How does a small protein grip a surface where water-loving and water-avoiding groups sit side by side? The immunity MXAN-0049 protein domain-containing protein from Moraxella offers exposed strand backbone, greasy side chains and charged loops. Every polar group a binder covers there gives up water and needs a new partner.

The target sequence: MPVKLFKEPDINYSNLPKENEIFFRITNGYLIINEKLYDVISQFNLGKTHFSQVHIYNIETKEQLSDVPYYFINIAEKRDYLDVDNSKGLGVSMYNPQWKQRFIGISEDDDIKLSHACLADDIDLWHEPILLKSLFFSDRLANALLDSGFTKEQLGLIRCIIQ

The starting 82-residue minibinder: MPTIDELLERLPEDQRPFFAAIVDNRLDGDEAFGSDIVIYPDPDDPDDDLPIVEFTGLDGESLYVEIEDPAALEIMRRLAAL

Here is the predicted structure of the unmutated complex.
Amino acid sequence: MPVKLFKEPDINYSNLPKENEIFFRITNGYLIINEKLYDVISQFNLGKTHFSQVHIYNIETKEQLSDVPYYFINIAEKRDYLDVDNSKGLGVSMYNPQWKQRFIGISEDDDIKLSHACLADDIDLWHEPILLKSLFFSDRLANALLDSGFTKEQLGLIRCIIQ
Amino acid sequence: MPTIDELLERLPEDQRPFFAAIVDNRLDGDEAFGSDIVIYPDPDDPDDDLPIVEFTGLDGESLYVEIEDPAALEIMRRLAAL
């Protein structure tokens, strides 16, 4: 039986998933994705990363928001390939400026630099703890997503440069 | 007393990744993802159909998870006590 998640709507109901939404975040930065995205990603080398099918309900009405499947994901594969010092467009937290962690601010293609060490790694999906809420796709996974009909804009893709 | 790892092993396979992620984030997680955990008791009232755990993140948003498995409930009780 999939886990049942109940979501409290905000004033505008904008925090509830919409039927055509590819993915959305829930509290604490956890990611939930739709079936189409899951079908592509699940074919690749995820290492320890695993999906859990979930059902999402409106806490006020107790009604299921959609009868289509959604998938919770926690990226369990972590790496330290990001070269923060040579990357551009990264921000620091305004609330916790003493943190070493960064976030994506205004980065564009080729602004994000990765260590050449990533070339020896066969993982297709990972998180860089130094970059908050980051999700890195291997080149072959990113291309498979684009070939499946997703757009760079829908995925928020930013091309990295290997140093 | 079973360990958290033993409790995770008792969970249905399709639910285990979800609760394992909650455990990992509570015990070894980034402080930016900190959350309060509140467990609502299973009420005797037949009109209350949700034995739930509330997660409230730093953004003030709440997520509610229905807990049907006793092992999952015990995991949440231990995390809430931290």
């Amino acid at each position: 039986m999939p886990v049942k998640l109940f979501k409290e709507p905000d004033i505008n109901y904008s925090n509830l998933p919409k039927e055509n939404e590819i993915f959305f975040r829930i509290t604490n930065g956890y990611l939930i994705i739709n079936e189409k995205l899951y079908d592509v990603i699940s074919q690749f080398n995820l290492g320890k990363t695993h999906f859990s099918q979930v059902h999402i309900y409106n806490i006020e009405t107790k009604e299921q928001l959609s009868d289509v499947p959604y998938y919770f994901i926690n990226i369990a594969e972590k790496r330290d390939y990001l070269d923060v010092d040579n990357s551009k467009g990264l921000g620091v937290s305004m609330y916790n400026p003493q943190w070493k962690q960064r976030f994506i601010g205004i980065s564009e293609d080729d602004d994000i630099k990765l260590s050449h060490a990533c070339l020896a790694d066969d993982i297709d999906l990972w998180h860089e703890p130094i970059l908050l809420k980051s999700l890195f796709f291997s080149d072959r996974l990113a291309n498979a997503l684009l070939d499946s009909g997703f757009t760079k804009e829908q995925l928020g893709l930013i091309r990295c440069i290997i140093q | 007393m079973p360990t958290i790892d033993e409790l995770l092993e008792r969970l249905p396979e399709d639910q285990r990744p979800f609760f394992a992620a909650i455990v990992d984030n509570r015990l070894d997680g980034d402080e930016a993802f900190g959350s309060d955990i509140v467990i609502y008791p299973d009420p005797d009232d037949p009109d209350d159909d949700l034995p739930i755990v509330e997660f409230t993140g730093l953004d003030g948003e709440s997520l509610y998870v229905e807990i049907e498995d006793p092992a999952a409930l015990e995991i949440m009780r231990r995390l809430a006590a931290l």

All structures and effects here come from a prediction model, not measurement, so real binding may differ. Every replacement is in the binder, and each mutant is built on and compared with the reference, the best design so far.

## Loop proline, strand leucine

What do A32P and F55L do together? Predicted affinity rises, and this mutant becomes the reference. Loop residue A32 has no steady contact, whereas proline rests against target W99, a natural pairing of rings. Position 55, in the second strand, only grazes the target either way. The proline contact may explain the gain, though neither replacement is tested alone.

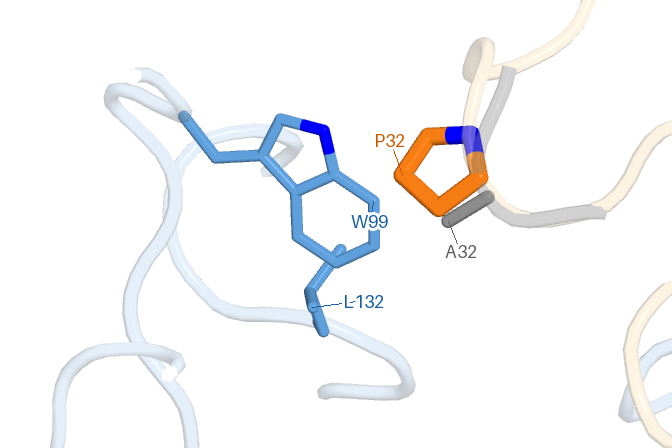
A32P beside target W99 and L132, with the old side chain gray, the new one orange and target residues blue. Each close-up shows one of several predicted models, with close polar atoms joined by dashes; some don't hold up in repeat predictions, and the text doesn't count them.

## Around the third strand

How do L58E, E61S, L63F and I67V fare? The calculation favors them, and all four are carried forward. On the third strand, F63 keeps leucine's contacts with target L5 and I26 and also reaches T27 and Y30, plausibly filling that patch better. S61 trades a salt bridge with target K7 for a hydrogen bond to T27. Loop positions 58 and 67 make little or no contact.

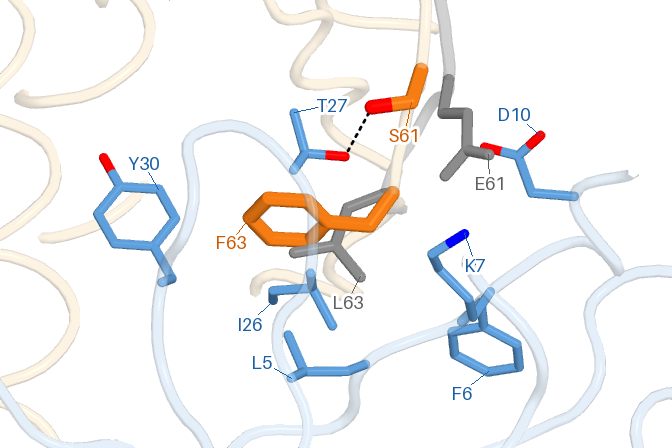
L63F and E61S with target L5, K7, I26, T27 and Y30.

## A hydroxyl and a sulfur

What about F18Y with L55M? Predicted affinity falls sharply. On the second helix, Y18 still lies against target V3, L5 and F72 but loses the backbone hydrogen bond to S52. M55 gains contacts with target L5, I26 and Y30. Putting a hydroxyl among greasy groups may be the cost.

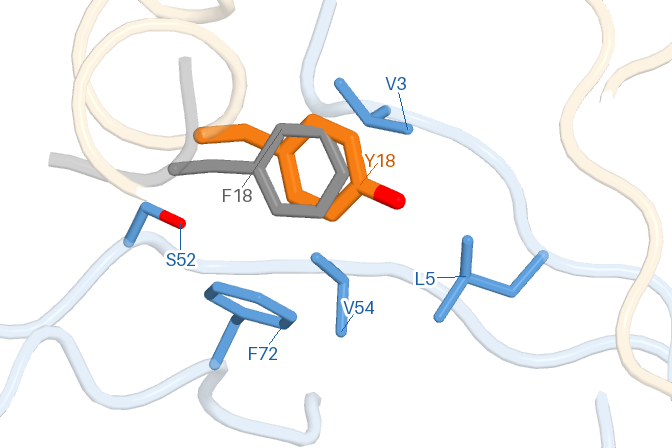
F18Y with target V3, L5, S52 and F72.

## Smaller side chains

What follows from I22V and S61G? The predicted effect is strongly negative. Helix residue 22 loses its slight touch on target Y30, and glycine cannot make serine's hydrogen bond to target T27. Glycine may also loosen the strand.

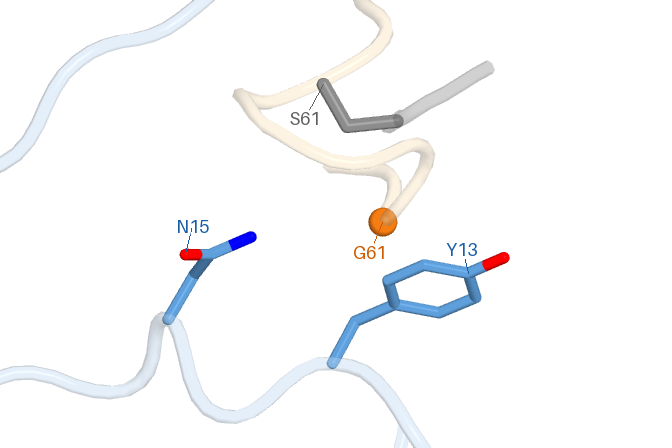
S61G near target Y13 and N15, with the old binder laid onto the new pose.

## Swapping out two acids

How does the model treat D14R and E58T? These loop replacements are expected to reduce affinity. D14 touches target M1 and hydrogen bonds to its backbone; arginine does neither, perhaps because that backbone needs an acceptor. T58 adds a backbone hydrogen bond to target N28.

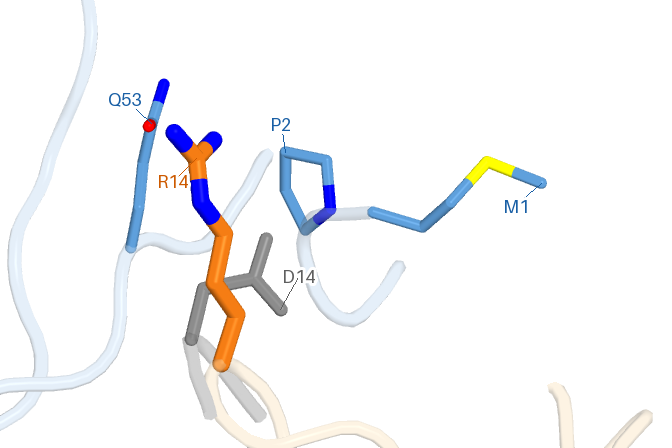
D14R with target M1, P2 and Q53.

## Serine in the helix

Is P17S with S61E favored? It is strongly disfavored by the calculation. P17, in the second helix, sits against target H50 and F51 and makes a backbone hydrogen bond to N74. Serine loses that bond and only brushes those residues. E61 swaps the hydrogen bond to target T27 for the K7 salt bridge.

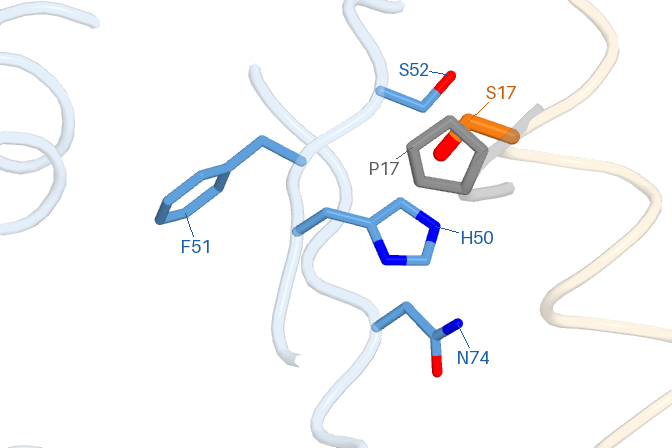
P17S with target H50, F51, S52 and N74.

## Positions 17 and 21

What if P17S is paired with A21L? Predicted affinity again drops steeply. S17 finds a hydrogen bond to target S52 but gives up proline's contacts. Farther along the helix, L21 keeps alanine's contacts with target F72 and N74 and adds Y30. Serine, common to this mutant and the previous one, is the likelier culprit.

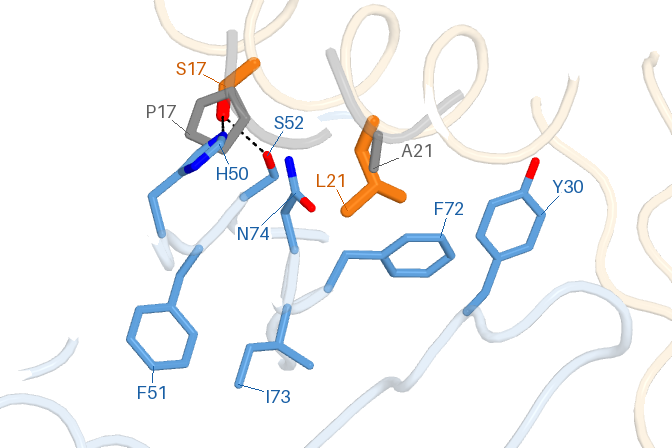
P17S and A21L with target Y30, H50, F51, S52, F72 and N74.

## Methionine in the loop

Where do E31M and L55A lead? Their predicted effect is large and negative. Residue 31 goes from skimming target L132 to lying against N28, while position 55 still grazes T27. Elsewhere, binder F63 loses target L5 and binder S35 loses its hydrogen bond to target N28. Alanine might leave the binder's own structure less well supported.

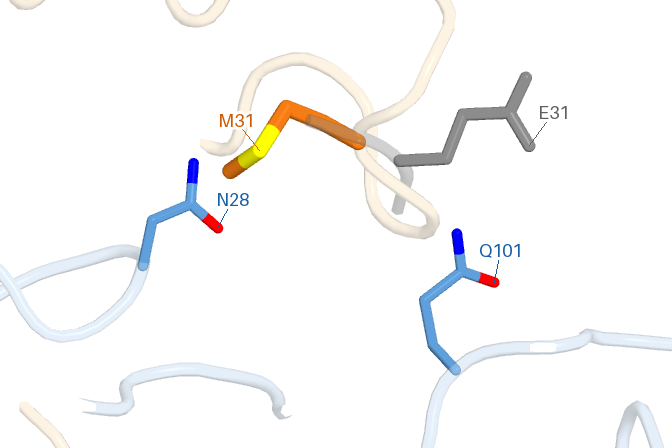
E31M with target N28 and Q101.

## Neighboring prolines

And E31P with S61E? Predicted affinity holds about level. P31 takes over target W99 as binder P32 loses W99 and L132, so one proline seems to substitute for the other. E61 bonds to target T27 through its backbone. Glutamate is evidently tolerable here, strengthening the suspicion of P17S.

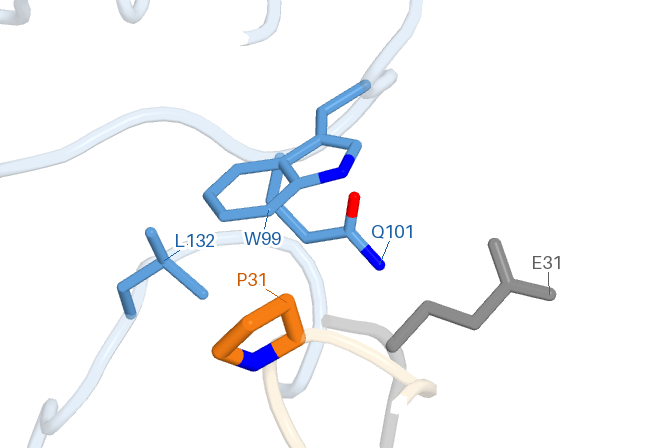
E31P with target W99, Q101 and L132.

## Greasier side chains

What happens with Q15L and P32F? The calculation disfavors them. In the second helix, L15 keeps target V3 but cannot hydrogen bond to the M1 backbone. F32 leaves target W99 and L132 for G29, H127 and K133, and the binder's pose shifts. Phenylalanine may be too bulky for proline's spot.

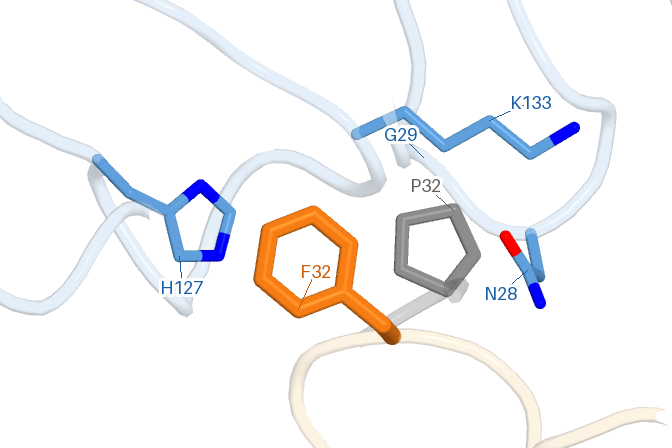
P32F with target N28, G29, H127 and K133, with the old binder laid onto the new pose.

## Glutamate and histidine

What comes of Q15E and S35H? They are expected to enhance affinity, and both join the reference. E15 keeps target V3 while losing the bond to the M1 backbone. Loop residue 35 trades a hydrogen bond to target N28 for both a hydrogen bond and packing with Y30. Histidine's polar ring suits a tyrosine, making it the likelier contributor.

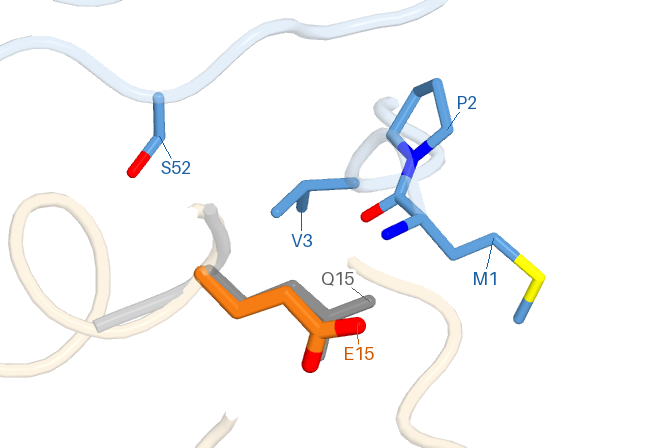
Q15E with target M1, P2, V3 and S52.

## Removing two charges

Do E15M and E66L matter? Predicted affinity barely moves, and the reference stays. M15 has only a glancing contact with target V3. On the third strand, L66 loses the salt bridge to target K4 but keeps the packing and the backbone pairing, suggesting the charge is dispensable.

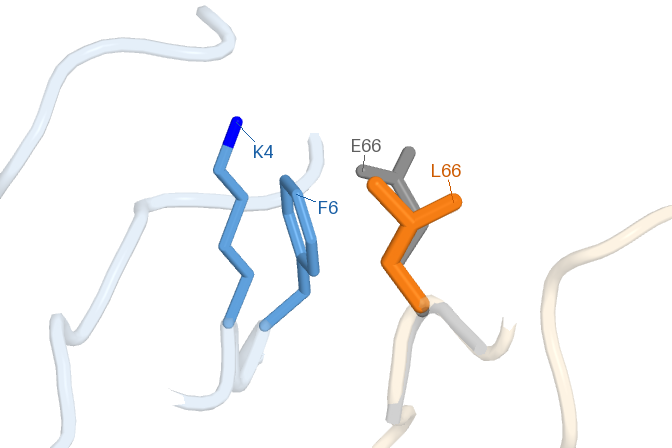
E66L with target K4 and F6.

## Along the helix and its loops

How do D14I, I22M, N25V and H35M perform? The predicted effect is heavily negative. I14 touches target M1 but cannot hydrogen bond to it. V25 keeps target Y30 and adds N28, while M22 and M35 leave Y30 for F72 and T27, respectively. Lost hydrogen bonds and thinner cover on Y30 could both contribute.

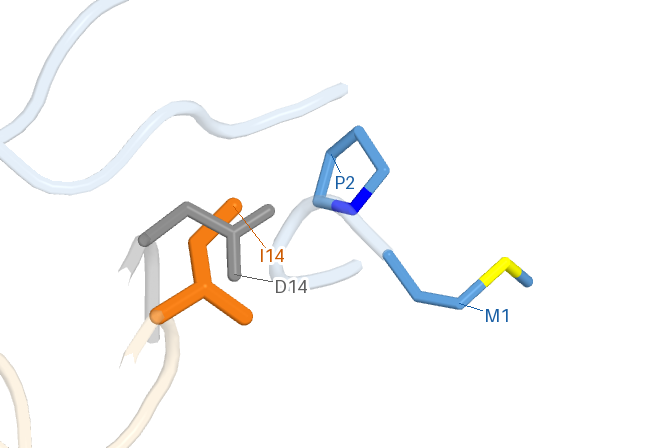
D14I with target M1 and P2.

## Alanine and aspartate

What is the effect of P17A with S61D? The calculation is essentially indifferent, so neither is kept. Unlike serine, A17 preserves the packing on target H50 and F51, with its backbone bond switching from N74 to S52. D61 hydrogen bonds to target T27 and forms a salt bridge with K7, without a net predicted gain.

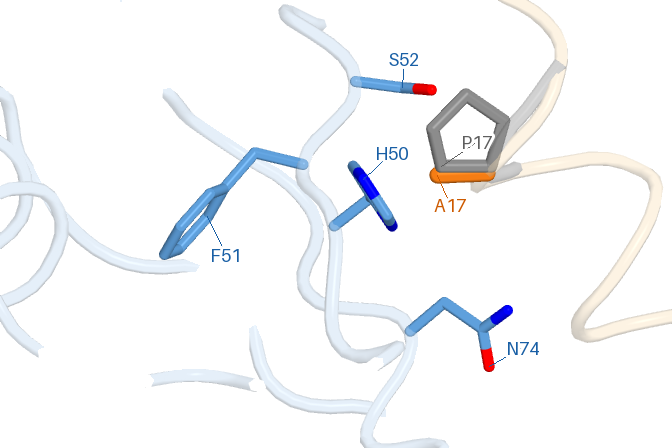
P17A with target H50, F51, S52 and N74.

## Helix and strand together

What about E15Q, P17R, F63L and E66D? Predicted affinity falls a long way, and the pose shifts. Q15 regains the bond to target M1, but R17 loses F51 and N74. L63 gives up target T27 and Y30 while picking up K7, and D66 loses the K4 salt bridge. Positions 17 and 63 look the likeliest causes.

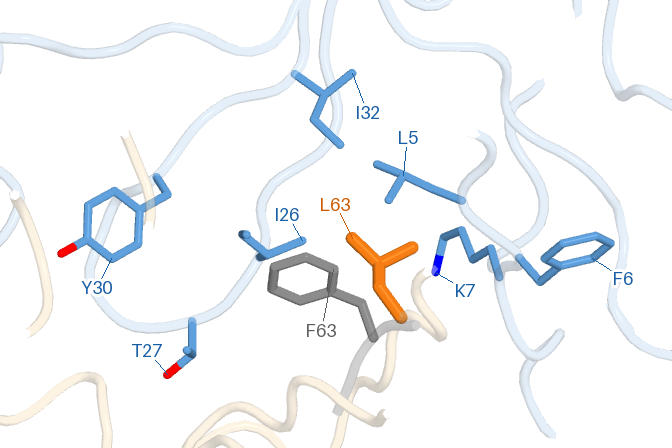
F63L with target L5, K7, I26, T27 and Y30.

## A pair of leucines

How do I22L and E68L turn out? They are expected to reduce affinity greatly. L22 still lies against target Y30 and adds a backbone hydrogen bond to it, while loop residue 68 loses a faint touch on target M1. Binder P17 also loses its bond to target N74, but these contacts hardly explain so large a drop.

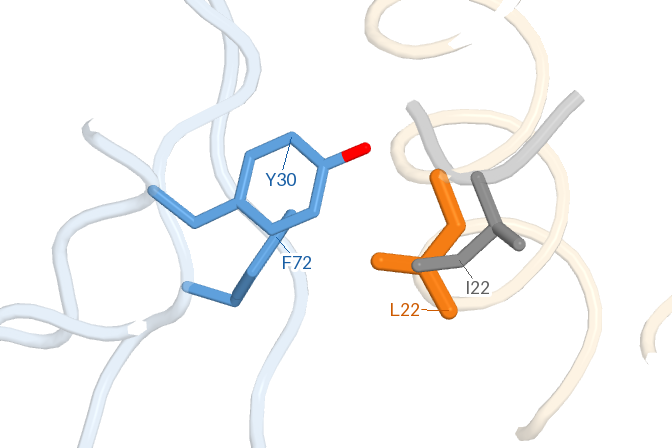
I22L with target Y30 and F72.

## What this target wants

The best design carries Q15E, A32P, S35H, F55L, L58E, E61S, L63F and I67V, and its predicted affinity is far above that of the start.

Its sequence: MPTIDELLERLPEDERPFFAAIVDNRLDGDEPFGHDIVIYPDPDDPDDDLPIVELTGEDGSSFYVEVEDPAALEIMRRLAAL

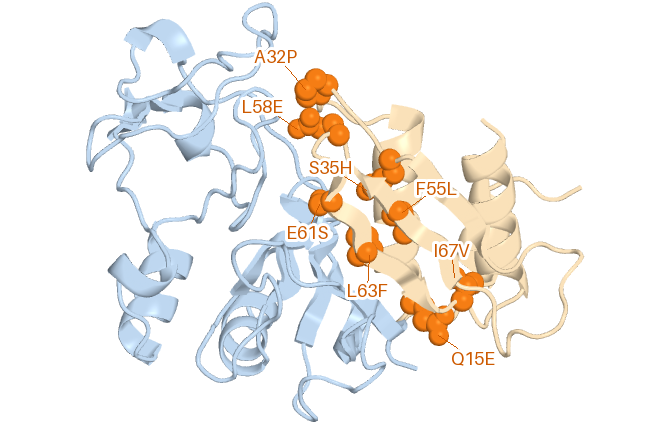
The final complex, target pale blue and binder pale orange, with side chains that differ from the start as orange spheres.

Replacements came in groups, so preferences at single positions are inferences. The predictions favor a binder strand whose Y64 and E66 pair backbone to backbone with target F6 and K4. Beside them, F63 covers target L5, I26, T27 and Y30, and a polar serine, aspartate or glutamate at 61 bonds to target T27.

On the helix, they favor a small nonpolar residue at 17 against target H50 and F51, phenylalanine at 18 against V3 and F72, and isoleucine at 22 against Y30. In the loops, they favor aspartate at 14 for the target's M1 backbone, a proline against W99 and histidine at 35 beside Y30.

The calculation disfavors mutants with serine or arginine at 17, tyrosine at 18, phenylalanine at 32 or glycine at 61, along with every departure tried from D14, I22 or L55. Salt bridges to target K4 and K7 appear optional, and extra contacts alone do not ensure higher predicted affinity.